Researcher: How can a minibinder grip a site where greasy methionine and leucine side chains lie beside charged groups and exposed loop backbone? The target is a PsbP C-terminal domain-containing protein from a Kiritimatiellaceae bacterium.

Target: MKWFRVATVGLLLVGCGEERVETYEVPKAKGAVEAPVKMLSAPMQLGFVADLPAGWSERPGQGMRIVSYAIEGTLIDLYAIKLGMGDLTSNVNRWRGQVDLPEASAEAIAAAAKPLMADGAPVQFVELFNEEADKGILAAIVDRSPMYWYFTAKGSVAELKTHSADIQRFINSIRFE

Starting binder: QKFRTPEEFLEHLERLVRKAKNKKEAKKVADRLVNFLESGGGQSPALKEIIRRILRALDERFPGAFPRAFFIQLYGFLR

The predicted pose of the binder on its target:
Amino acid sequence: MKWFRVATVGLLLVGCGEERVETYEVPKAKGAVEAPVKMLSAPMQLGFVADLPAGWSERPGQGMRIVSYAIEGTLIDLYAIKLGMGDLTSNVNRWRGQVDLPEASAEAIAAAAKPLMADGAPVQFVELFNEEADKGILAAIVDRSPMYWYFTAKGSVAELKTHSADIQRFINSIRFE
Amino acid sequence: QKFRTPEEFLEHLERLVRKAKNKKEAKKVADRLVNFLESGGGQSPALKEIIRRILRALDERFPGAFPRAFFIQLYGFLR
Repeated sequence: MKWFRVATVGLLLVGCGEERVETYEVPKAKGAVEAPVKMLSAPMQLGFVADLPAGWSERPGQGMRIVSYAIEGTLIDLYAIKLGMGDLTSNVNRWRGQVDLPEASAEAIAAAAKPLMADGAPVQFVELFNEEADKGILAAIVDRSPMYWYFTAKGSVAELKTHSADIQRFINSIRFE
Repeated sequence: QKFRTPEEFLEHLERLVRKAKNKKEAKKVADRLVNFLESGGGQSPALKEIIRRILRALDERFPGAFPRAFFIQLYGFLR
């Protein structure tokens, strides 16, 4: 119950704390999980395939989100987008703002990023946790020039820590078409 | 500051691009636009038109500050 509900998601956000200039009013969502469950055959239009961990369900994307995933028993909001801009420092500081963390230096961000691979493409994987606000983001930046693929999971700190290994395994299983 | 509608928020971003003094300020606006799109915003034709104005202003006022692929992809989404 004290478990949060804002996410995220739905948006929020917001400039940096020192110049708190604006916020969105985001209606409380019923969670990231959508009622309809989609069968597996549709993924061929995504531009990749991957091994879905147990308890995950694929959901249709919306807007810029190519695809979303529900993880059973959690409120994690996990999705993928493609974007033609992939600077690690800028994207990590953008995500830090989404979870109410101050900006970090490029050196700190580079030192904290964990290298992974997705179908031979290099991945930078980051974990961002605001323990006080109980908000976090796990994000994978997959460099597939000229586009970057971003796989982003937003949720409570405990849920993200519990599912981080499955999320990393999912990223490692990606095969681009 | 709180915005009552997505249109109000995007119009504020447009004003910030027009006031921006350098590419660092322009990049902050672009980040907020990306956050809005990432969360699912920008799907109605009216919102897409405001977003096109923001992108045009970024490109005209700060040429070379953003990769070409950034604009190509976002304009493609806005079609």

Modeller: The structures and outcomes here are computed predictions, plausible but not confirmed by measurement. Initially, the binder's second helix faces target Arg94 and Gln98, while its fourth lies against target Met64, Leu83 and Met85.

Researcher: What does p.Asp31Ala do in the binder's second helix?

Modeller: Predicted binding is improved, making this the current lead. Both side chains rest against target Arg94, but the aspartate forms no salt bridge. Alanine may keep the contact without the cost of stripping water from a charge.

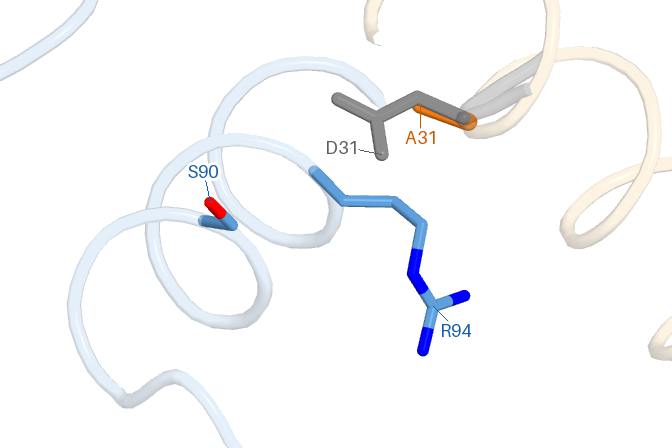
The change p.Asp31Ala, with the old side chain gray, the new one orange, and target Ser90 and Arg94 blue. These views use one predicted model apiece and draw its polar contacts as dashes; the text goes by what most predictions agree on, which may be fewer bonds.

Researcher: And p.Leu74Phe, in the fourth helix?

Modeller: This is a much poorer predicted binder. Either residue meets target Met64, but the binder shifts, its Ala31 losing target Arg94 and its Gln73 losing target Lys82 and Met147. The ring may be too bulky.

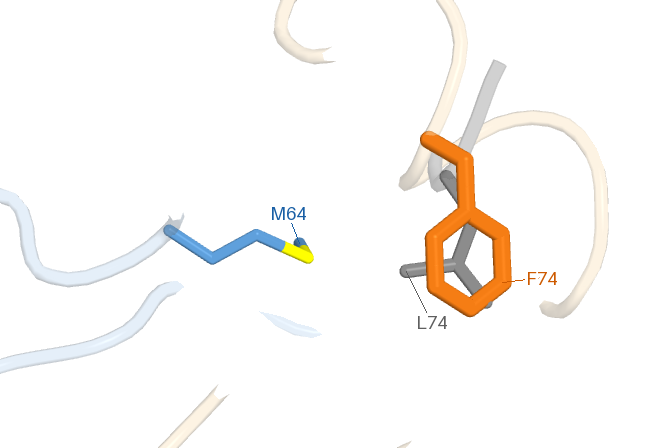
The change p.Leu74Phe beside target Met64, with the old binder overlaid on the new pose.

Researcher: What about p.Val34Leu, in the second helix?

Modeller: Predicted binding is improved, and the change is kept. Valine touches only target Arg94, whereas leucine also reaches target Leu83, probably filling a hydrophobic gap.

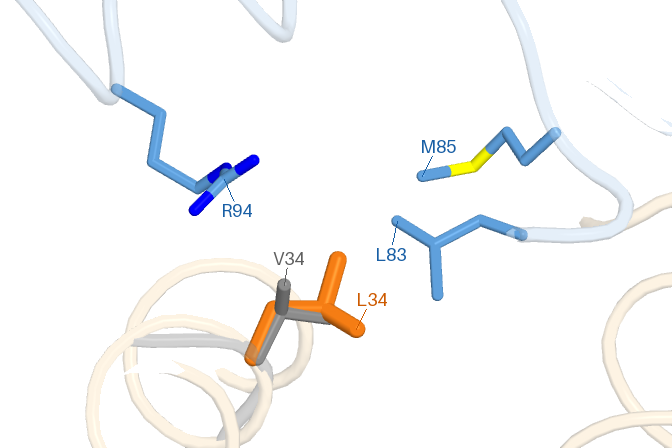
The change p.Val34Leu with target Leu83, Met85 and Arg94.

Researcher: How does p.Phe70Leu fare in the fourth helix?

Modeller: Predicted binding is greatly reduced. Leucine still meets target Met85, but the backbone hydrogen bond to target Gly84 disappears. The ring may hold the two backbones in register, and new contacts from binder Gln73 apparently cannot compensate.

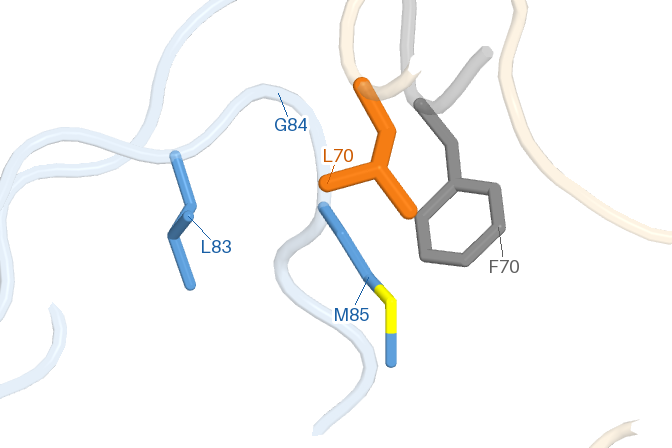
The change p.Phe70Leu with target Leu83, Gly84 and Met85.

Researcher: And p.Asn35Thr, in the second helix?

Modeller: That design is a far poorer predicted binder. Asparagine hydrogen-bonds to target Arg94 and Gln98, while threonine keeps only Gln98. Its shorter side chain seems unable to span both.

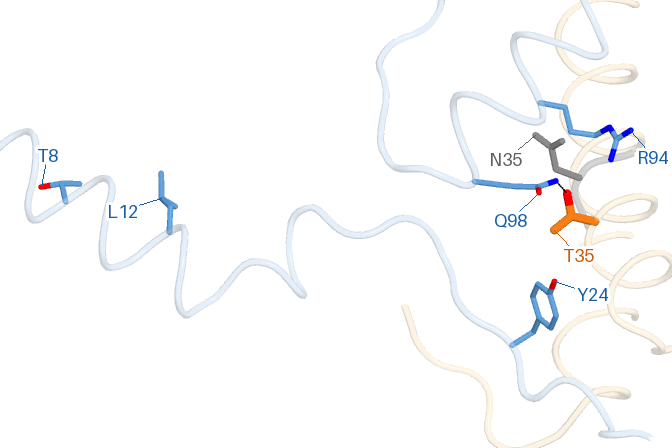
The change p.Asn35Thr with target Tyr24, Arg94 and Gln98.

Researcher: What follows from p.Phe77Leu, in the fourth helix?

Modeller: Predicted binding is essentially unchanged, so phenylalanine stays. Leucine retains target Met64 but loses target Gly63, and binder Leu74 slips off that methionine. The ring's extra reach appears dispensable.

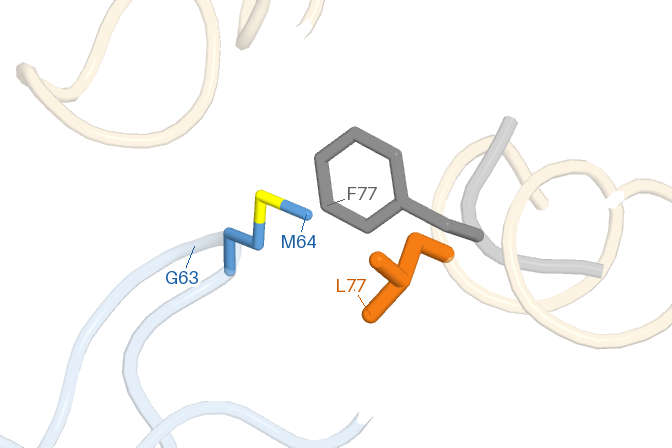
The change p.Phe77Leu with target Gly63 and Met64.

Researcher: What about p.Arg4Tyr + p.Leu34Arg + p.Pro67Ser?

Modeller: Predicted binding is sharply reduced, and the binder cannot be placed reliably. In the current lead, loop residue Arg4 has no stable contact, Leu34 touches target Leu83 and Arg94, and loop residue Pro67 meets target Met85. Arginine facing arginine could be repulsive, but no single change can be blamed.

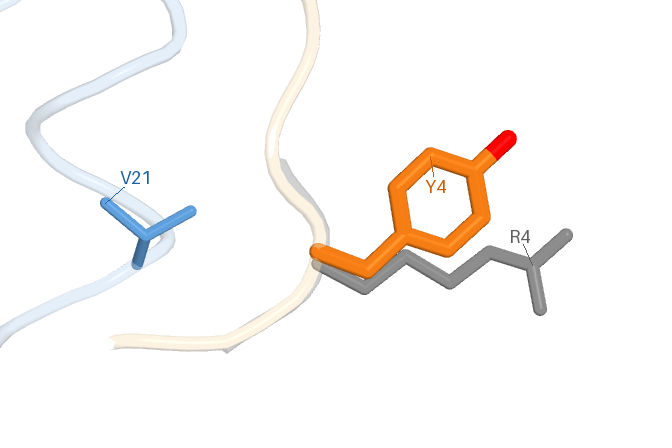
The change p.Arg4Tyr near target Val21, with the variant overlaid on the earlier pose.

Researcher: And p.Leu16Asp + p.Ala31Asn + p.Gln43Trp?

Modeller: This is a much poorer predicted binder, and it sits differently. Binder position 31 still meets target Arg94, and loop residue Trp43 presses on target Gly63, which glutamine only grazed. Binder position 16, in the first helix, has no steady partner either way. A charge there might disturb the fold, though the three effects cannot be separated.

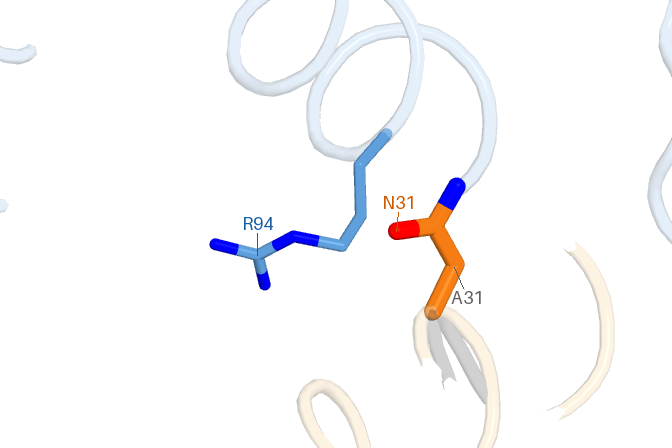
The change p.Ala31Asn beside target Arg94, with the old binder overlaid on the new pose.

Researcher: What does p.Thr5Trp do in the binder's opening loop?

Modeller: Predicted binding is reduced. Threonine has no lasting target contact and tryptophan merely brushes target Phe4, so the contacts leave this unexplained.

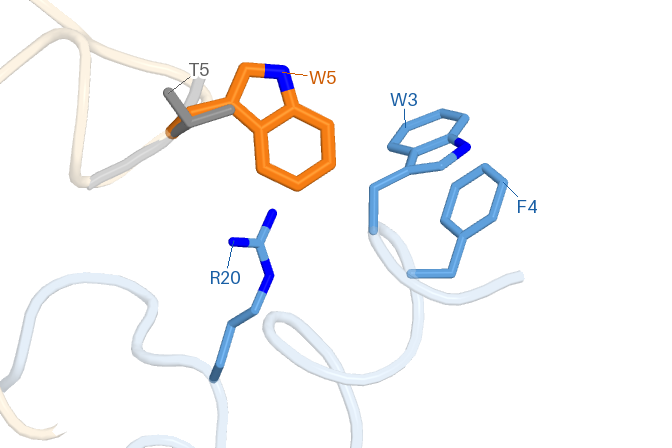
The change p.Thr5Trp with target Trp3, Phe4 and Arg20, the old binder overlaid on the new pose.

Researcher: And p.Thr5Ser?

Modeller: Predicted binding is about the same, and threonine stays. Serine just grazes target Trp3, and exchanging one small hydroxyl side chain for another probably alters little.

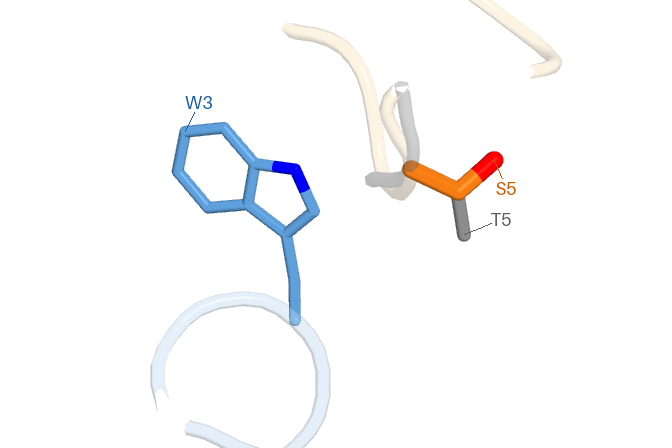
The change p.Thr5Ser near target Trp3, with the old binder overlaid on the new pose.

Researcher: How about p.Arg32Val, in the second helix?

Modeller: It gives a poorer predicted binder. The arginine pairs with target Glu22 in the starting design, but has no steady contact in the current lead, and valine makes none. Contacts offer no explanation, though valine generally suits helices less well.

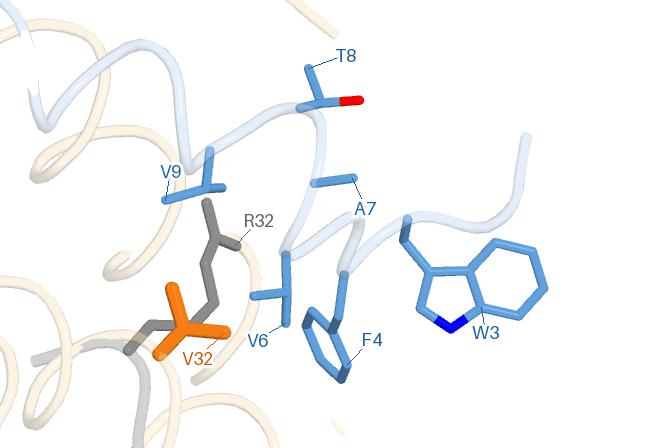
The change p.Arg32Val with target Trp3, Phe4 and Val6 through Val9.

Researcher: What happens with p.Ala31Thr?

Modeller: Predicted binding is greatly reduced. Threonine still touches target Arg94, but the binder moves and its Phe70 loses the backbone bond to target Gly84. Since alanine also outperforms aspartate, this position seems to prefer something small and nonpolar.

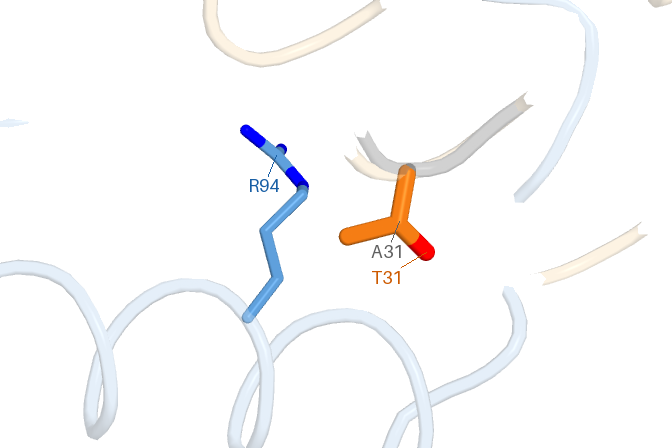
The change p.Ala31Thr beside target Arg94, with the old binder overlaid on the new pose.

Researcher: And p.Gln73Ser, in the fourth helix?

Modeller: This is a better predicted binder and becomes the current lead. Glutamine hydrogen-bonds to the backbone of target Lys82. Serine bonds to that of target Gly84 instead, keeping contact with target Met147 and adding Leu83. A shorter side chain may let the helix settle more snugly.

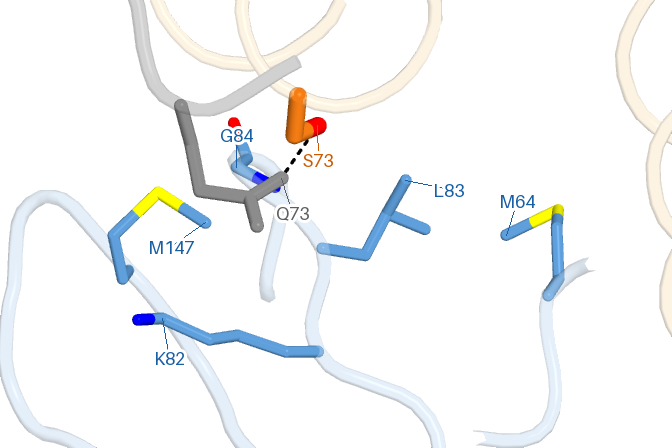
The change p.Gln73Ser with target Lys82, Leu83, Gly84 and Met147.

Researcher: What about p.Gly41Ala + p.Gly76Glu + p.Leu78Ala?

Modeller: Predicted binding is improved, and all three are carried forward. None of the old residues contacts the target steadily. Now binder loop residue Ala41 brushes target Gly63, while Glu76 and Ala78 in the fourth helix still lack partners. Elsewhere, binder Glu38 gains a hydrogen bond to target Trp95. Replacing glycines may stiffen the binder, but the credit belongs to the set.

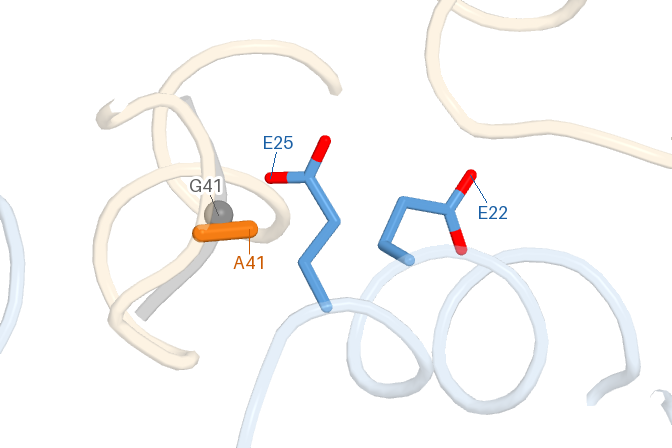
The change p.Gly41Ala with target Glu22 and Glu25, the old binder overlaid on the new pose.

Researcher: How does p.Asn35Met fare?

Modeller: Predicted binding is reduced. Methionine leans on target Gln98 but gives up the hydrogen bonds to it and to target Arg94, and binder Glu38 loses its bond to target Tyr79. As with threonine, losing the amide's double link is a likely cause.

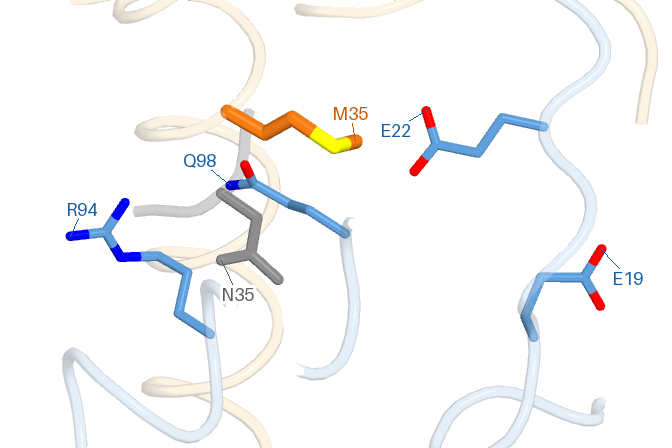
The change p.Asn35Met with target Glu19, Glu22, Arg94 and Gln98.

Researcher: And p.Glu38Ala, in the second helix?

Modeller: Predicted binding is roughly unchanged, so glutamate stays. It forms salt bridges with target Arg94 and Lys154, hydrogen-bonds to target Tyr79, Trp95 and Gln98, and touches target Ile81. Alanine keeps only a backbone hydrogen bond with target Arg65 and packing against Tyr79. The contacts do not explain this tolerance, though the cost of burying a charge might offset its bonds.

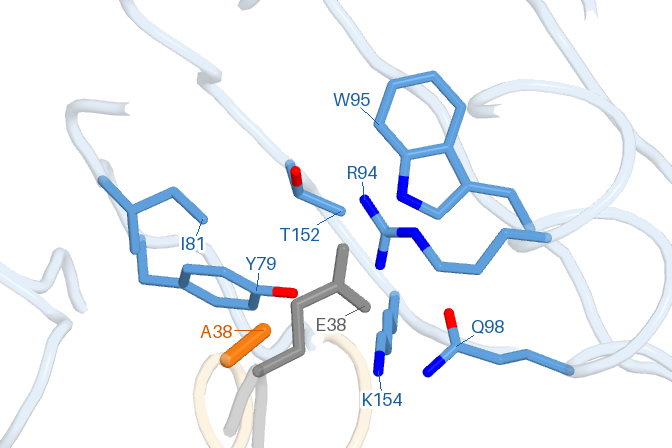
The change p.Glu38Ala with target Tyr79, Ile81, Arg94, Trp95, Gln98 and Lys154.

Researcher: What does p.Pro6Lys do in the first helix?

Modeller: It leaves predicted binding practically unchanged, and the current lead stands. Neither residue has a steady hold on the target.

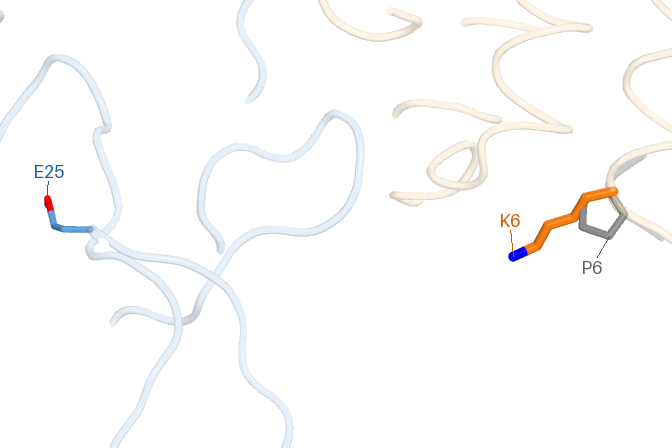
The change p.Pro6Lys with target Glu25.

Researcher: Which design is best overall?

Modeller: The one carrying p.Asp31Ala + p.Val34Leu + p.Gly41Ala + p.Gln73Ser + p.Gly76Glu + p.Leu78Ala. It is a far better predicted binder than the start, with a confidently modelled interface.

Its sequence: QKFRTPEEFLEHLERLVRKAKNKKEAKKVAARLLNFLESGAGQSPALKEIIRRILRALDERFPGAFPRAFFISLYEFAR

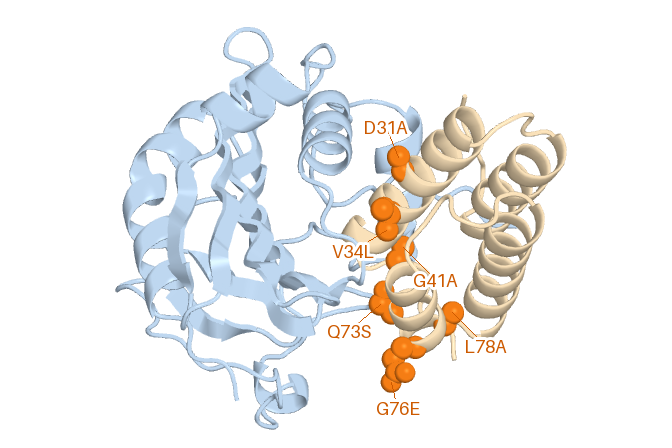
The whole final complex, with the target pale blue, the binder pale orange, and side chains that differ from the start as orange spheres.

Researcher: So what does this target want from a binder?

Modeller: The predictions favor two helices with closely fitted side chains. On the binder's second helix, they favor a small alanine at 31 against target Arg94, a leucine at 34 reaching target Leu83, and an asparagine at 35 linking target Arg94 and Gln98. On the fourth, they favor phenylalanine at 70 against target Met85, a short polar serine at 73 bonding to the backbone of target Gly84, and leucine at 74 against target Met64.

They disfavor threonine or aspartate at binder position 31, threonine or methionine at 35, leucine at 70 and phenylalanine at 74. Away from the main contacts, tryptophan at 5 and valine at 32 are also disfavored. Binder positions 38 and 77 tolerate alanine and leucine respectively, so a residue with many modelled contacts is not necessarily one that predicted binding depends on.